Ranking minibinder variants against an SRPBCC family protein

The binder covered a surface of this SRPBCC family protein made of a helical stretch rich in aromatic and aliphatic side chains, together with nearby strand and loop residues of mixed polarity. Binding was never measured, so every structure and outcome here came from a prediction model.

Target sequence: MDEKHYNWNVSYSTKLPISSSELWSIISSPKNLENFHPFCNKNKIFKWPGLGSLDEIHYYNGHIYKRNFVKWINNVGYDLFIKQEKYNQSFVKWRIKQSGNYSILTISIFPYIFNTNSKWLNFFPFFFFVKPNLNNYLKNISKGLIYYIKENKKVTKNQFGNHSWFSN

Starting binder, 63 residues: MRRYTGLDLIQLLYDGDPDSRDDIREASRQLLASDNANARRIVYFLAGRFGNSSAIEAIREAQ

The two are predicted to dock like this:
Amino acid sequence: MDEKHYNWNVSYSTKLPISSSELWSIISSPKNLENFHPFCNKNKIFKWPGLGSLDEIHYYNGHIYKRNFVKWINNVGYDLFIKQEKYNQSFVKWRIKQSGNYSILTISIFPYIFNTNSKWLNFFPFFFFVKPNLNNYLKNISKGLIYYIKENKKVTKNQFGNHSWFSN
Amino acid sequence: MRRYTGLDLIQLLYDGDPDSRDDIREASRQLLASDNANARRIVYFLAGRFGNSSAIEAIREAQ
């Protein structure tokens, strides 16, 4: 399944005071979500690193999402599909861009929407419910990365607020 | 008992599996009991959008 079947996305960019190679070492390390993701209880590795990597994020609310990495470009980023068991998968892109003394990390989520025949009806639940909740989700991850890099300490549960979809 | 989120209800209704009636009812019931107004609003919106009898029944019972 390729990304052109996904009609809608949510993106968030984070400016980080490190080089692109340093940022890459953080996000390409196994179990990296345990360092900076405030809703991640456990980041379980099955296959890592590179193209075809497979891991899980175990959220604090008990939900488990599996990540399947389908593009892997050293020092640039990766693409992955993420899914909870029995549901259709969403598409996610992580991209690093060097900007002077800083790096910019952009995370883009393309949620799956099944009923493409009702595209205008998909707009309202996406725009009013999905987009705001995923934007807040990404904002929390962004704060976690900033904290982890600046303080050299792992982020703790819900450090920047709770999230009803992914934590408790 | 499984804890359901608004995302779960969205996915259940878009999936359209007739075997999900009990899950839809329970997810709707849990979200309607939430202190979070947005969780309650998502049930009302999706029940109307899909005409789903399980979600509508949960709304009726919550009143």

Each round made one or two replacements in the template, meaning the best design up to that point. Only a superior variant became the next template.

Round 1. D8Y+Q11I was inferior to the starting design by the score. In binder helix 1, D8 had hydrogen-bonded to target Q84, while Q11 rested against target Y87. The variant could not be placed confidently. Losing polar groups beside this loop may have hurt, but the two replacements were not separated.

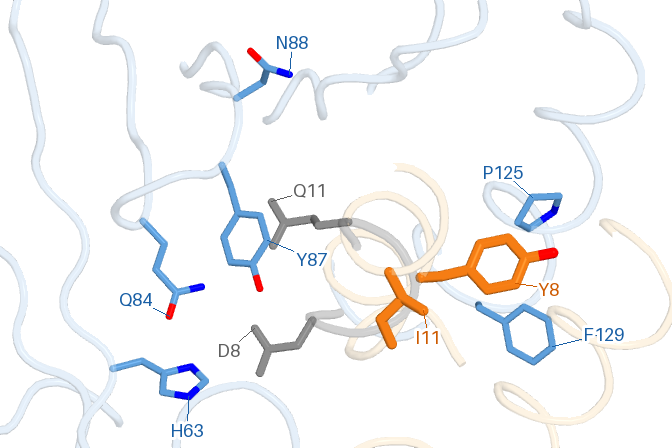
D8Y+Q11I overlaid on the earlier pose near target Q84 and Y87, with old side chains gray, new ones orange and target residues blue. In every panel, a dashed line is a polar contact in that particular model; only those that persist from model to model count as bonds in the text.

Round 2. L7A+R41D also scored as inferior, with no reliable pose. Binder L7, in helix 1, had lain against target W165 and F166, whereas R41 in helix 3 only grazed target F129. Alanine would cover much less of that aromatic pair, making it the likelier cause, though an unproven one.

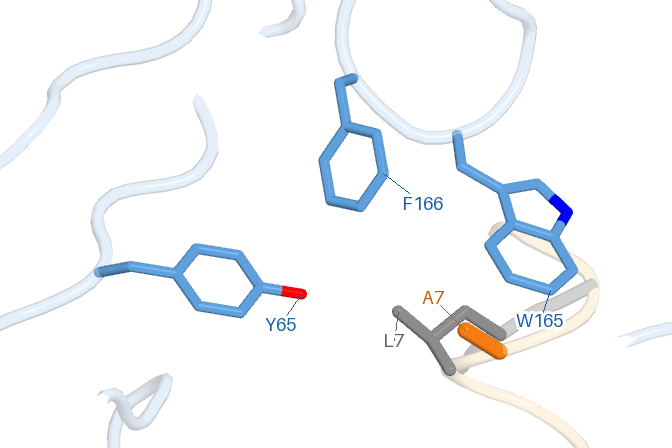
L7A overlaid on the earlier pose, beside target Y65, W165 and F166.

Round 3. With D8E+Y14D, the score was inferior and the placement uncertain. Binder Y14, in helix 1, had contacted target I113, N115 and N122, hydrogen-bonding to the last. A short, charged aspartate probably could not stand in for that ring, and lengthening D8 may have disturbed its bond to target Q84.

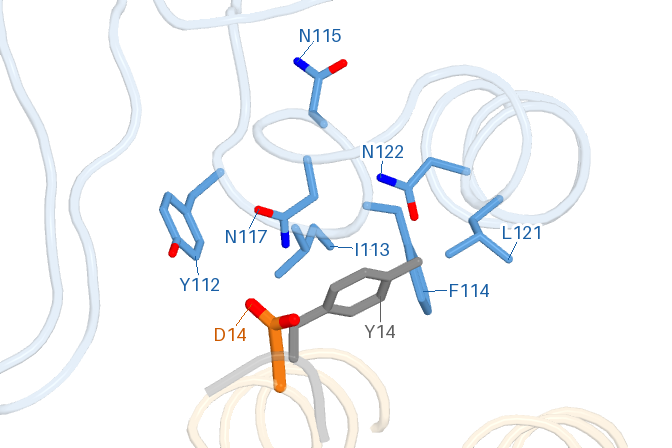
Y14D among target I113, N115, L121 and N122.

Round 4. R3N left the score essentially unchanged and was not kept. This binder loop residue hydrogen-bonded to target H63 through its backbone both before and after, which plausibly explains why the side chain mattered little.

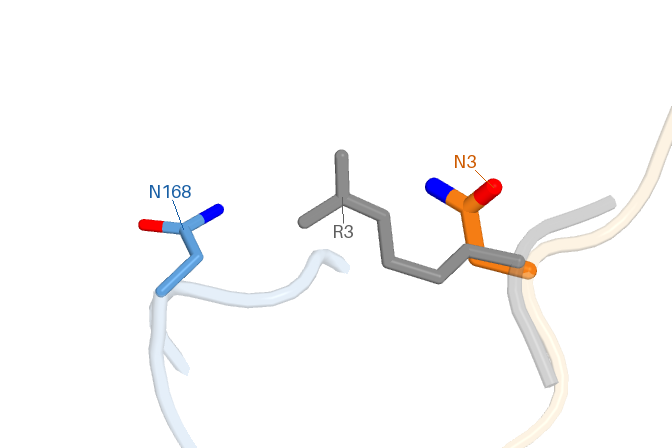
R3N shown with target N168.

Round 5. T5D+L7K proved inferior by the score. Binder loop residue T5 had leaned on target W165, next to L7 on W165 and F166. No dependable pose remained. Two charges were presumably costly to bury against these rings, although neither was tested alone.

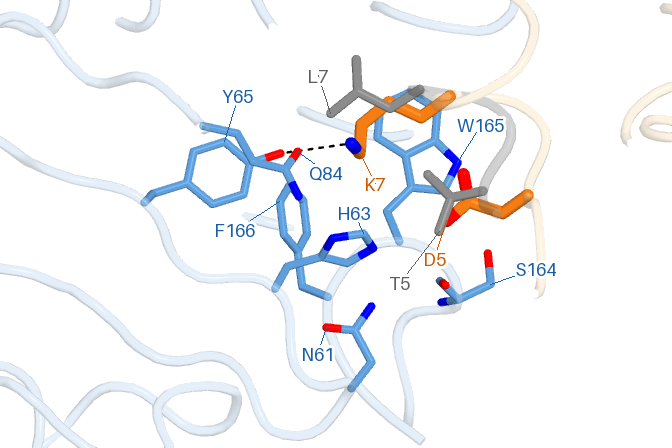
T5D+L7K near target Y65, W165 and F166.

Round 6. A39D was superior by the score and became the template. The alanine in binder helix 3 had no consistent target contact, and aspartate only brushed target S164. Elsewhere, binder D8 gained packing against target Y87, and binder I10 against target V130. A small shift in seating is possible, but the local contact did not explain the gain.

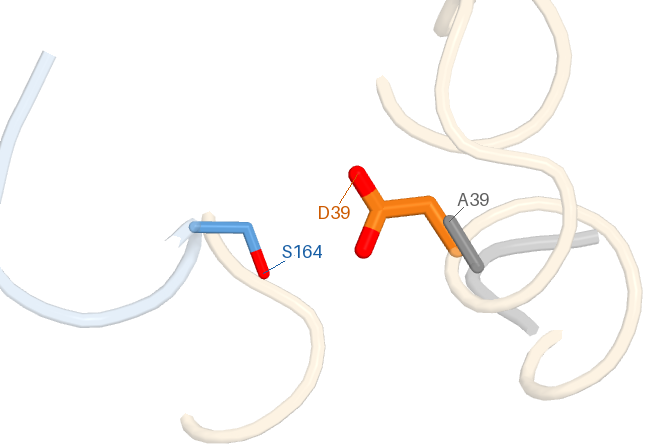
A39D beside target S164.

Round 7. Q11D gave an inferior score. Aspartate still touched target Y87, as glutamine had, but binder I10 lost target V130 and binder D15 lost a hydrogen bond to target N88. The shorter, charged side chain may have unsettled the fit of helix 1.

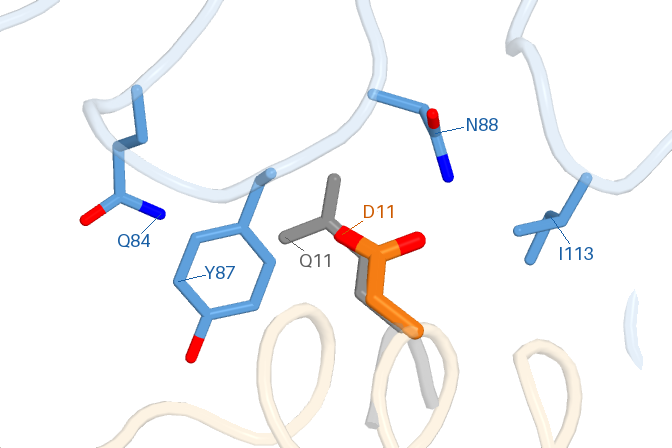
Q11D near target Q84, Y87 and N88.

Round 8. R3Q+G6W was far inferior by the score, and its pose was unresolved. Binder G6, in helix 1, had sat just within reach of target W165, where a bulky indole might not fit. Since position 3 had tolerated asparagine, crowding at position 6 was the more plausible explanation.

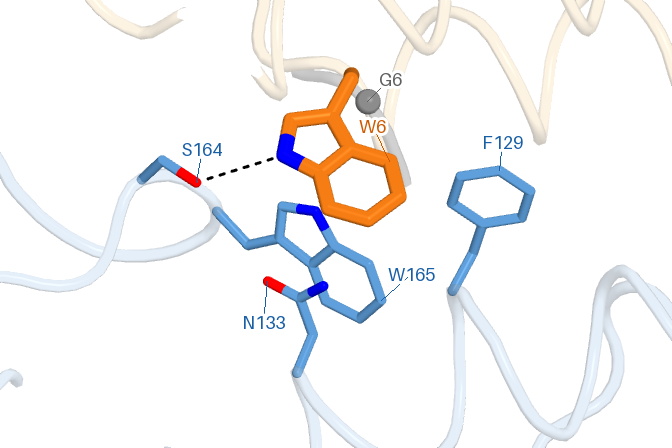
G6W with target F129, S164 and W165.

Round 9. L7F+L46V scored level with the template, which stayed. Binder F7 covered target W165 and F166 as leucine had, while V46 in helix 3 gave up target P125. Binder I10 gained target F129 and Y14 gained hydrogen bonds to the target backbone at F114 and F126, but binder R49 lost target L121. These changes may have cancelled out.

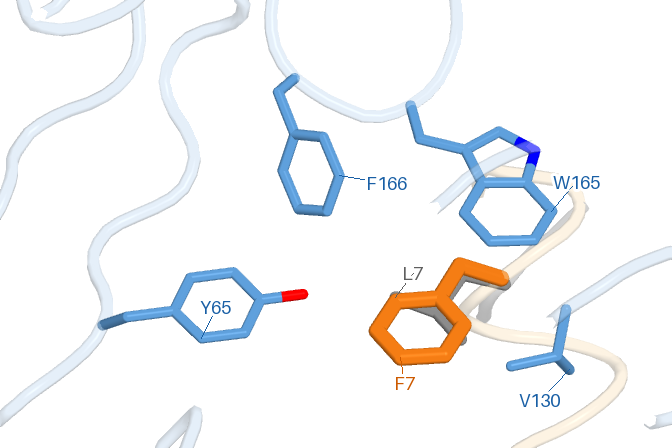
L7F beside target Y65, W165 and F166.

Round 10. F45V+F50L made no appreciable difference to the score and was set aside. In binder helix 3, V45 kept target F129 but lost P125, and position 50 had no stable contact either way. Binder R41 gained packing on target F129, while R2 lost its bond to target Q84 and R49 lost target L121. The contacts did not make clear why these losses were tolerated.

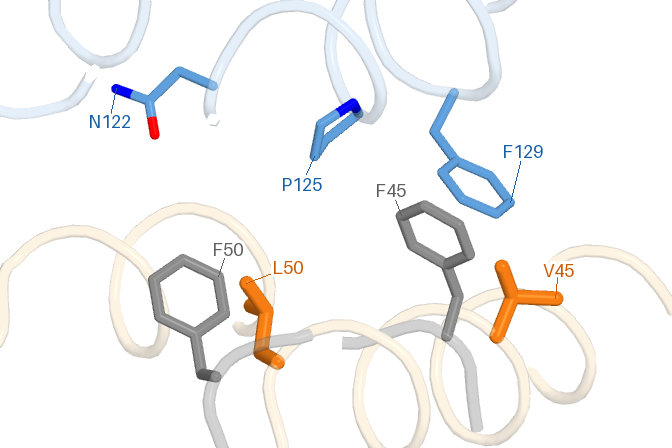
F45V+F50L near target N122, P125 and F129.

Round 11. I10M roughly tied with the template and was not carried forward. Methionine retained target V130 and W165 and also reached I113. That extra hydrophobic contact was perhaps offset by binder D8 and L46 losing their packing on target Y87 and P125, respectively.

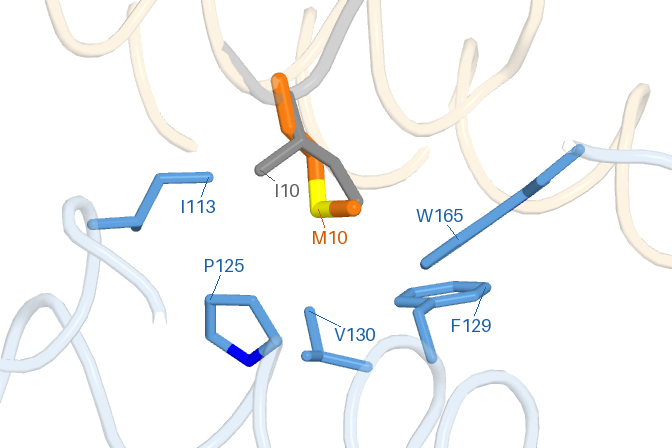
I10M among target I113, V130 and W165.

Round 12. By the score, D39Y was inferior. Tyrosine settled against target S164, which aspartate had only skimmed, so more contact was no advantage here. Aspartate had now outranked both alanine and tyrosine, suggesting that its charge mattered more than packing.

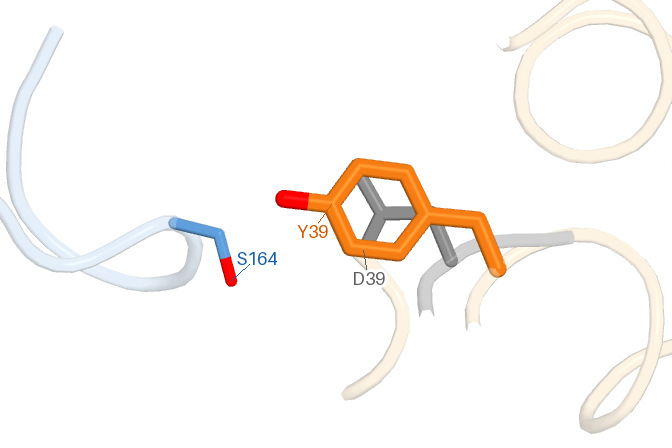
D39Y beside target S164.

Round 13. L46F+R49W earned a superior score, and both helix 3 replacements entered the template. Binder F46 added target F129 to its P125 contact. Where R49 had rested on target L121, W49 spanned L121, F124 and P125 and hydrogen-bonded to the L121 backbone. An indole offers a broad nonpolar face and a hydrogen-bond donor, which would suit this patch, though the gain belonged to the pair. Binder Y14 also traded target N122 for L121, I42 gained target W165, and I10 lost target V130.

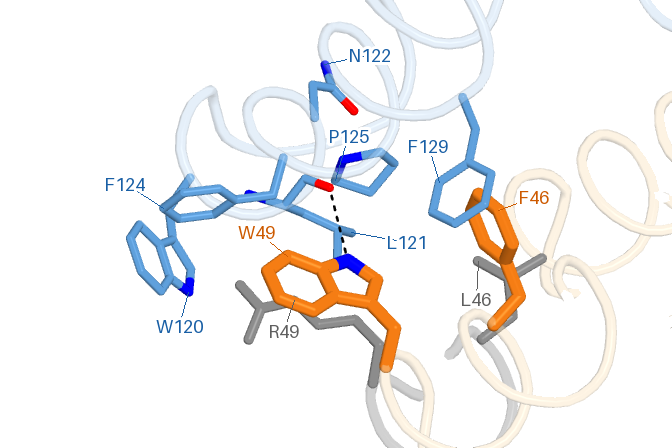
L46F+R49W with target L121, F124, P125 and F129.

Round 14. Y14L+W49F came out inferior by the score. Binder L14 kept only target I113, dropping L121 and P125, and F49 kept only target F124. Neither could donate its predecessor's side-chain hydrogen bond to the target L121 backbone, and binder I42 lost target W165. Hydrophobicity alone apparently was not enough.

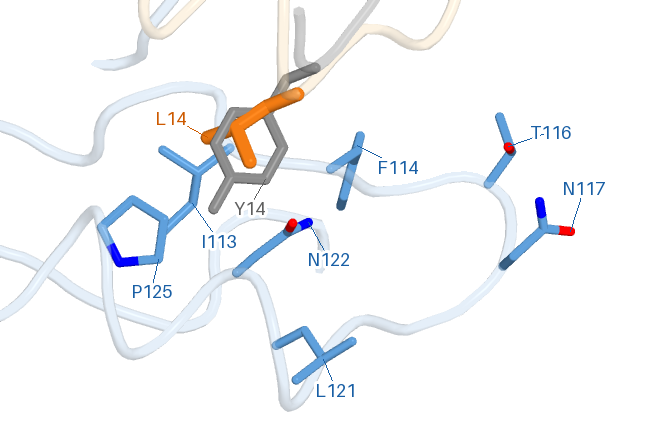
Y14L near target I113, L121 and P125.

Round 15. For I42L the score was about even, so isoleucine stayed. Leucine held target F129 but lost W165, while binder F45 picked up target F124. Either aliphatic shape seemed adequate.

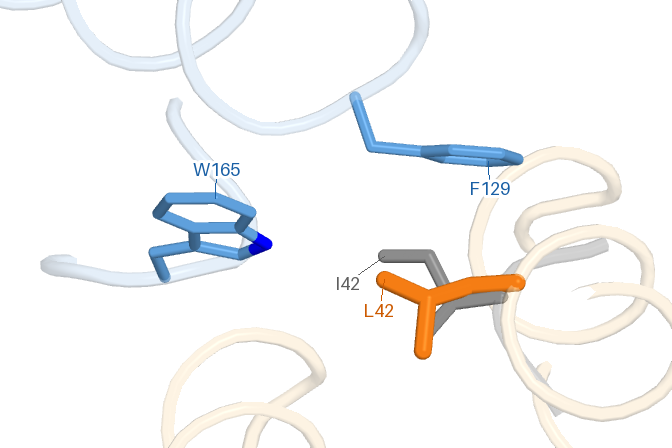
I42L with target F129 and W165.

Round 16. R2Y+F46L was superior by the score and was carried forward. Binder loop residue R2 had hydrogen-bonded to target Q84 but lay near the like charge of target K86. Tyrosine kept that bond and added both packing and a hydrogen bond with target H63, plausibly relieving repulsion too. The restored binder L46 kept target P125 and released F129. Binder D8 switched its hydrogen bond from target Q84 to Y87, Y14 and F45 gained target N122 and F124 respectively, and I42 lost target W165. Position 2 looked the likelier contributor but was not isolated.

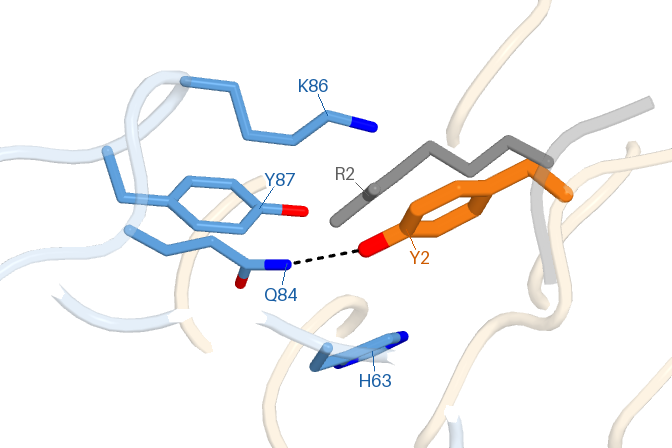
R2Y near target H63, Q84 and K86.

Round 17. Y14K+F50M scored as far inferior. Binder Y14 had touched target I113, L121, N122 and P125 and bonded to the L121 backbone, whereas lysine made no lasting contact. Binder F50 had packed against target L121, but methionine only grazed L121 and P125. Binder L46 also lost target P125, and W49 lost both its packing and its bond with target L121, suggesting that the whole cluster had loosened.

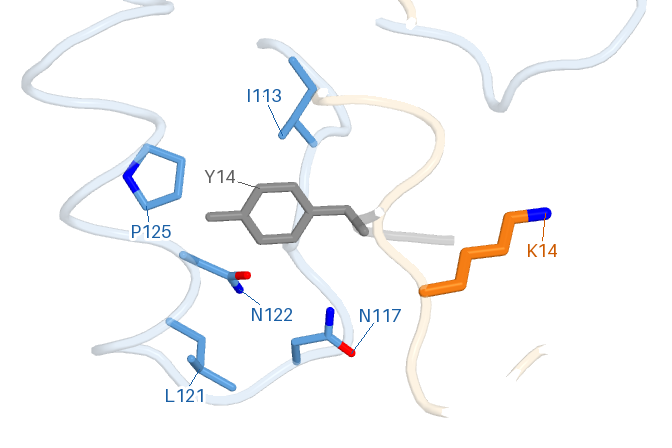
Y14K among target I113, L121, N122 and P125.

Round 18. F45M was inferior by the score. Methionine kept target F124, F128 and F129 but lost P125. A rigid ring may have fitted this aromatic patch better. Valine had also lost P125 without a net penalty in round 10, however, so the preference may depend on neighbours such as binder W49.

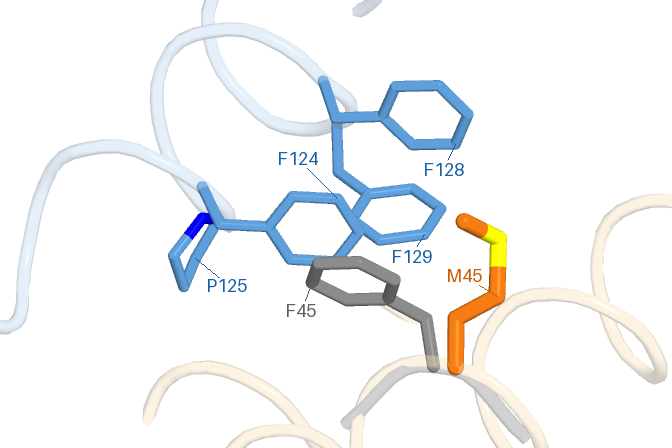
F45M with target F124, P125, F128 and F129.

Round 19. Y2R+F45R returned an inferior score, leaving the template as it was. Binder R2 lost target H63 and again sat near K86, while R45 kept target F124 and F129 but lost P125 and F128. Either charge could have been unfavorable. Binder D8 regained its bond to target Q84, and Y14 and L46 reached target F114 and F129 respectively, without making up the difference.

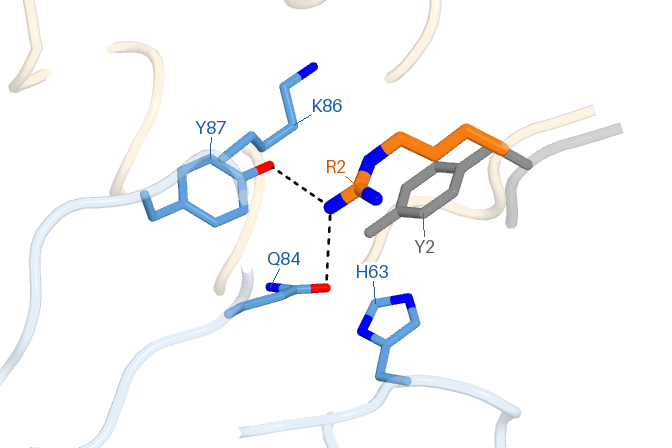
Y2R near target H63, Q84 and K86.

The best design overall was the round 16 template, carrying R2Y+A39D+R49W. It was far superior to the start by the score, and its interface was predicted with confidence.

Final binder: MYRYTGLDLIQLLYDGDPDSRDDIREASRQLLASDNANDRRIVYFLAGWFGNSSAIEAIREAQ

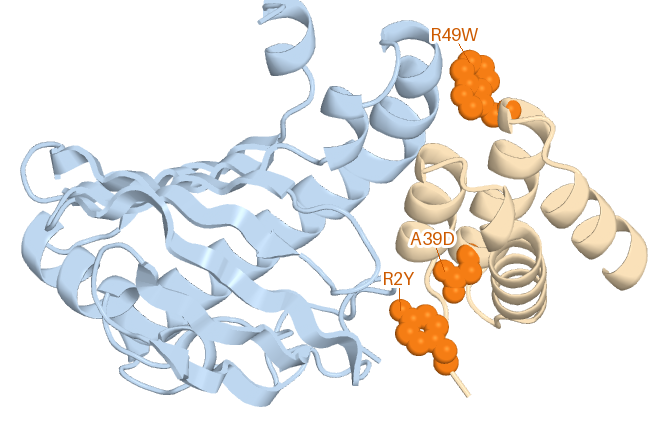
The whole final complex, with the target pale blue, the binder pale orange and the side chains of R2Y+A39D+R49W as orange spheres.

The predictions favored aromatic side chains that can also donate a hydrogen bond. Binder Y14 and W49 both covered target L121 and P125 and bonded to the L121 backbone, while binder Y2 engaged target H63 and Q84 without putting positive charge beside K86. The evidence for all three came from paired replacements.

Around them, the model preferred hydrophobic binder residues: leucine or phenylalanine at 7 against target W165 and F166, isoleucine or methionine at 10, isoleucine or leucine at 42 and, in the final setting, phenylalanine at 45. It also favored keeping binder D8 and Q11 beside target Y87, and aspartate at binder position 39 for reasons the contacts left open.

The lower-ranked variants suggested avoiding bulk at binder position 6, charge at 5, 7, 14 or 45, aspartate at 11, and replacements that shrink L7 or strip the hydrogen-bond donors from Y14 and W49.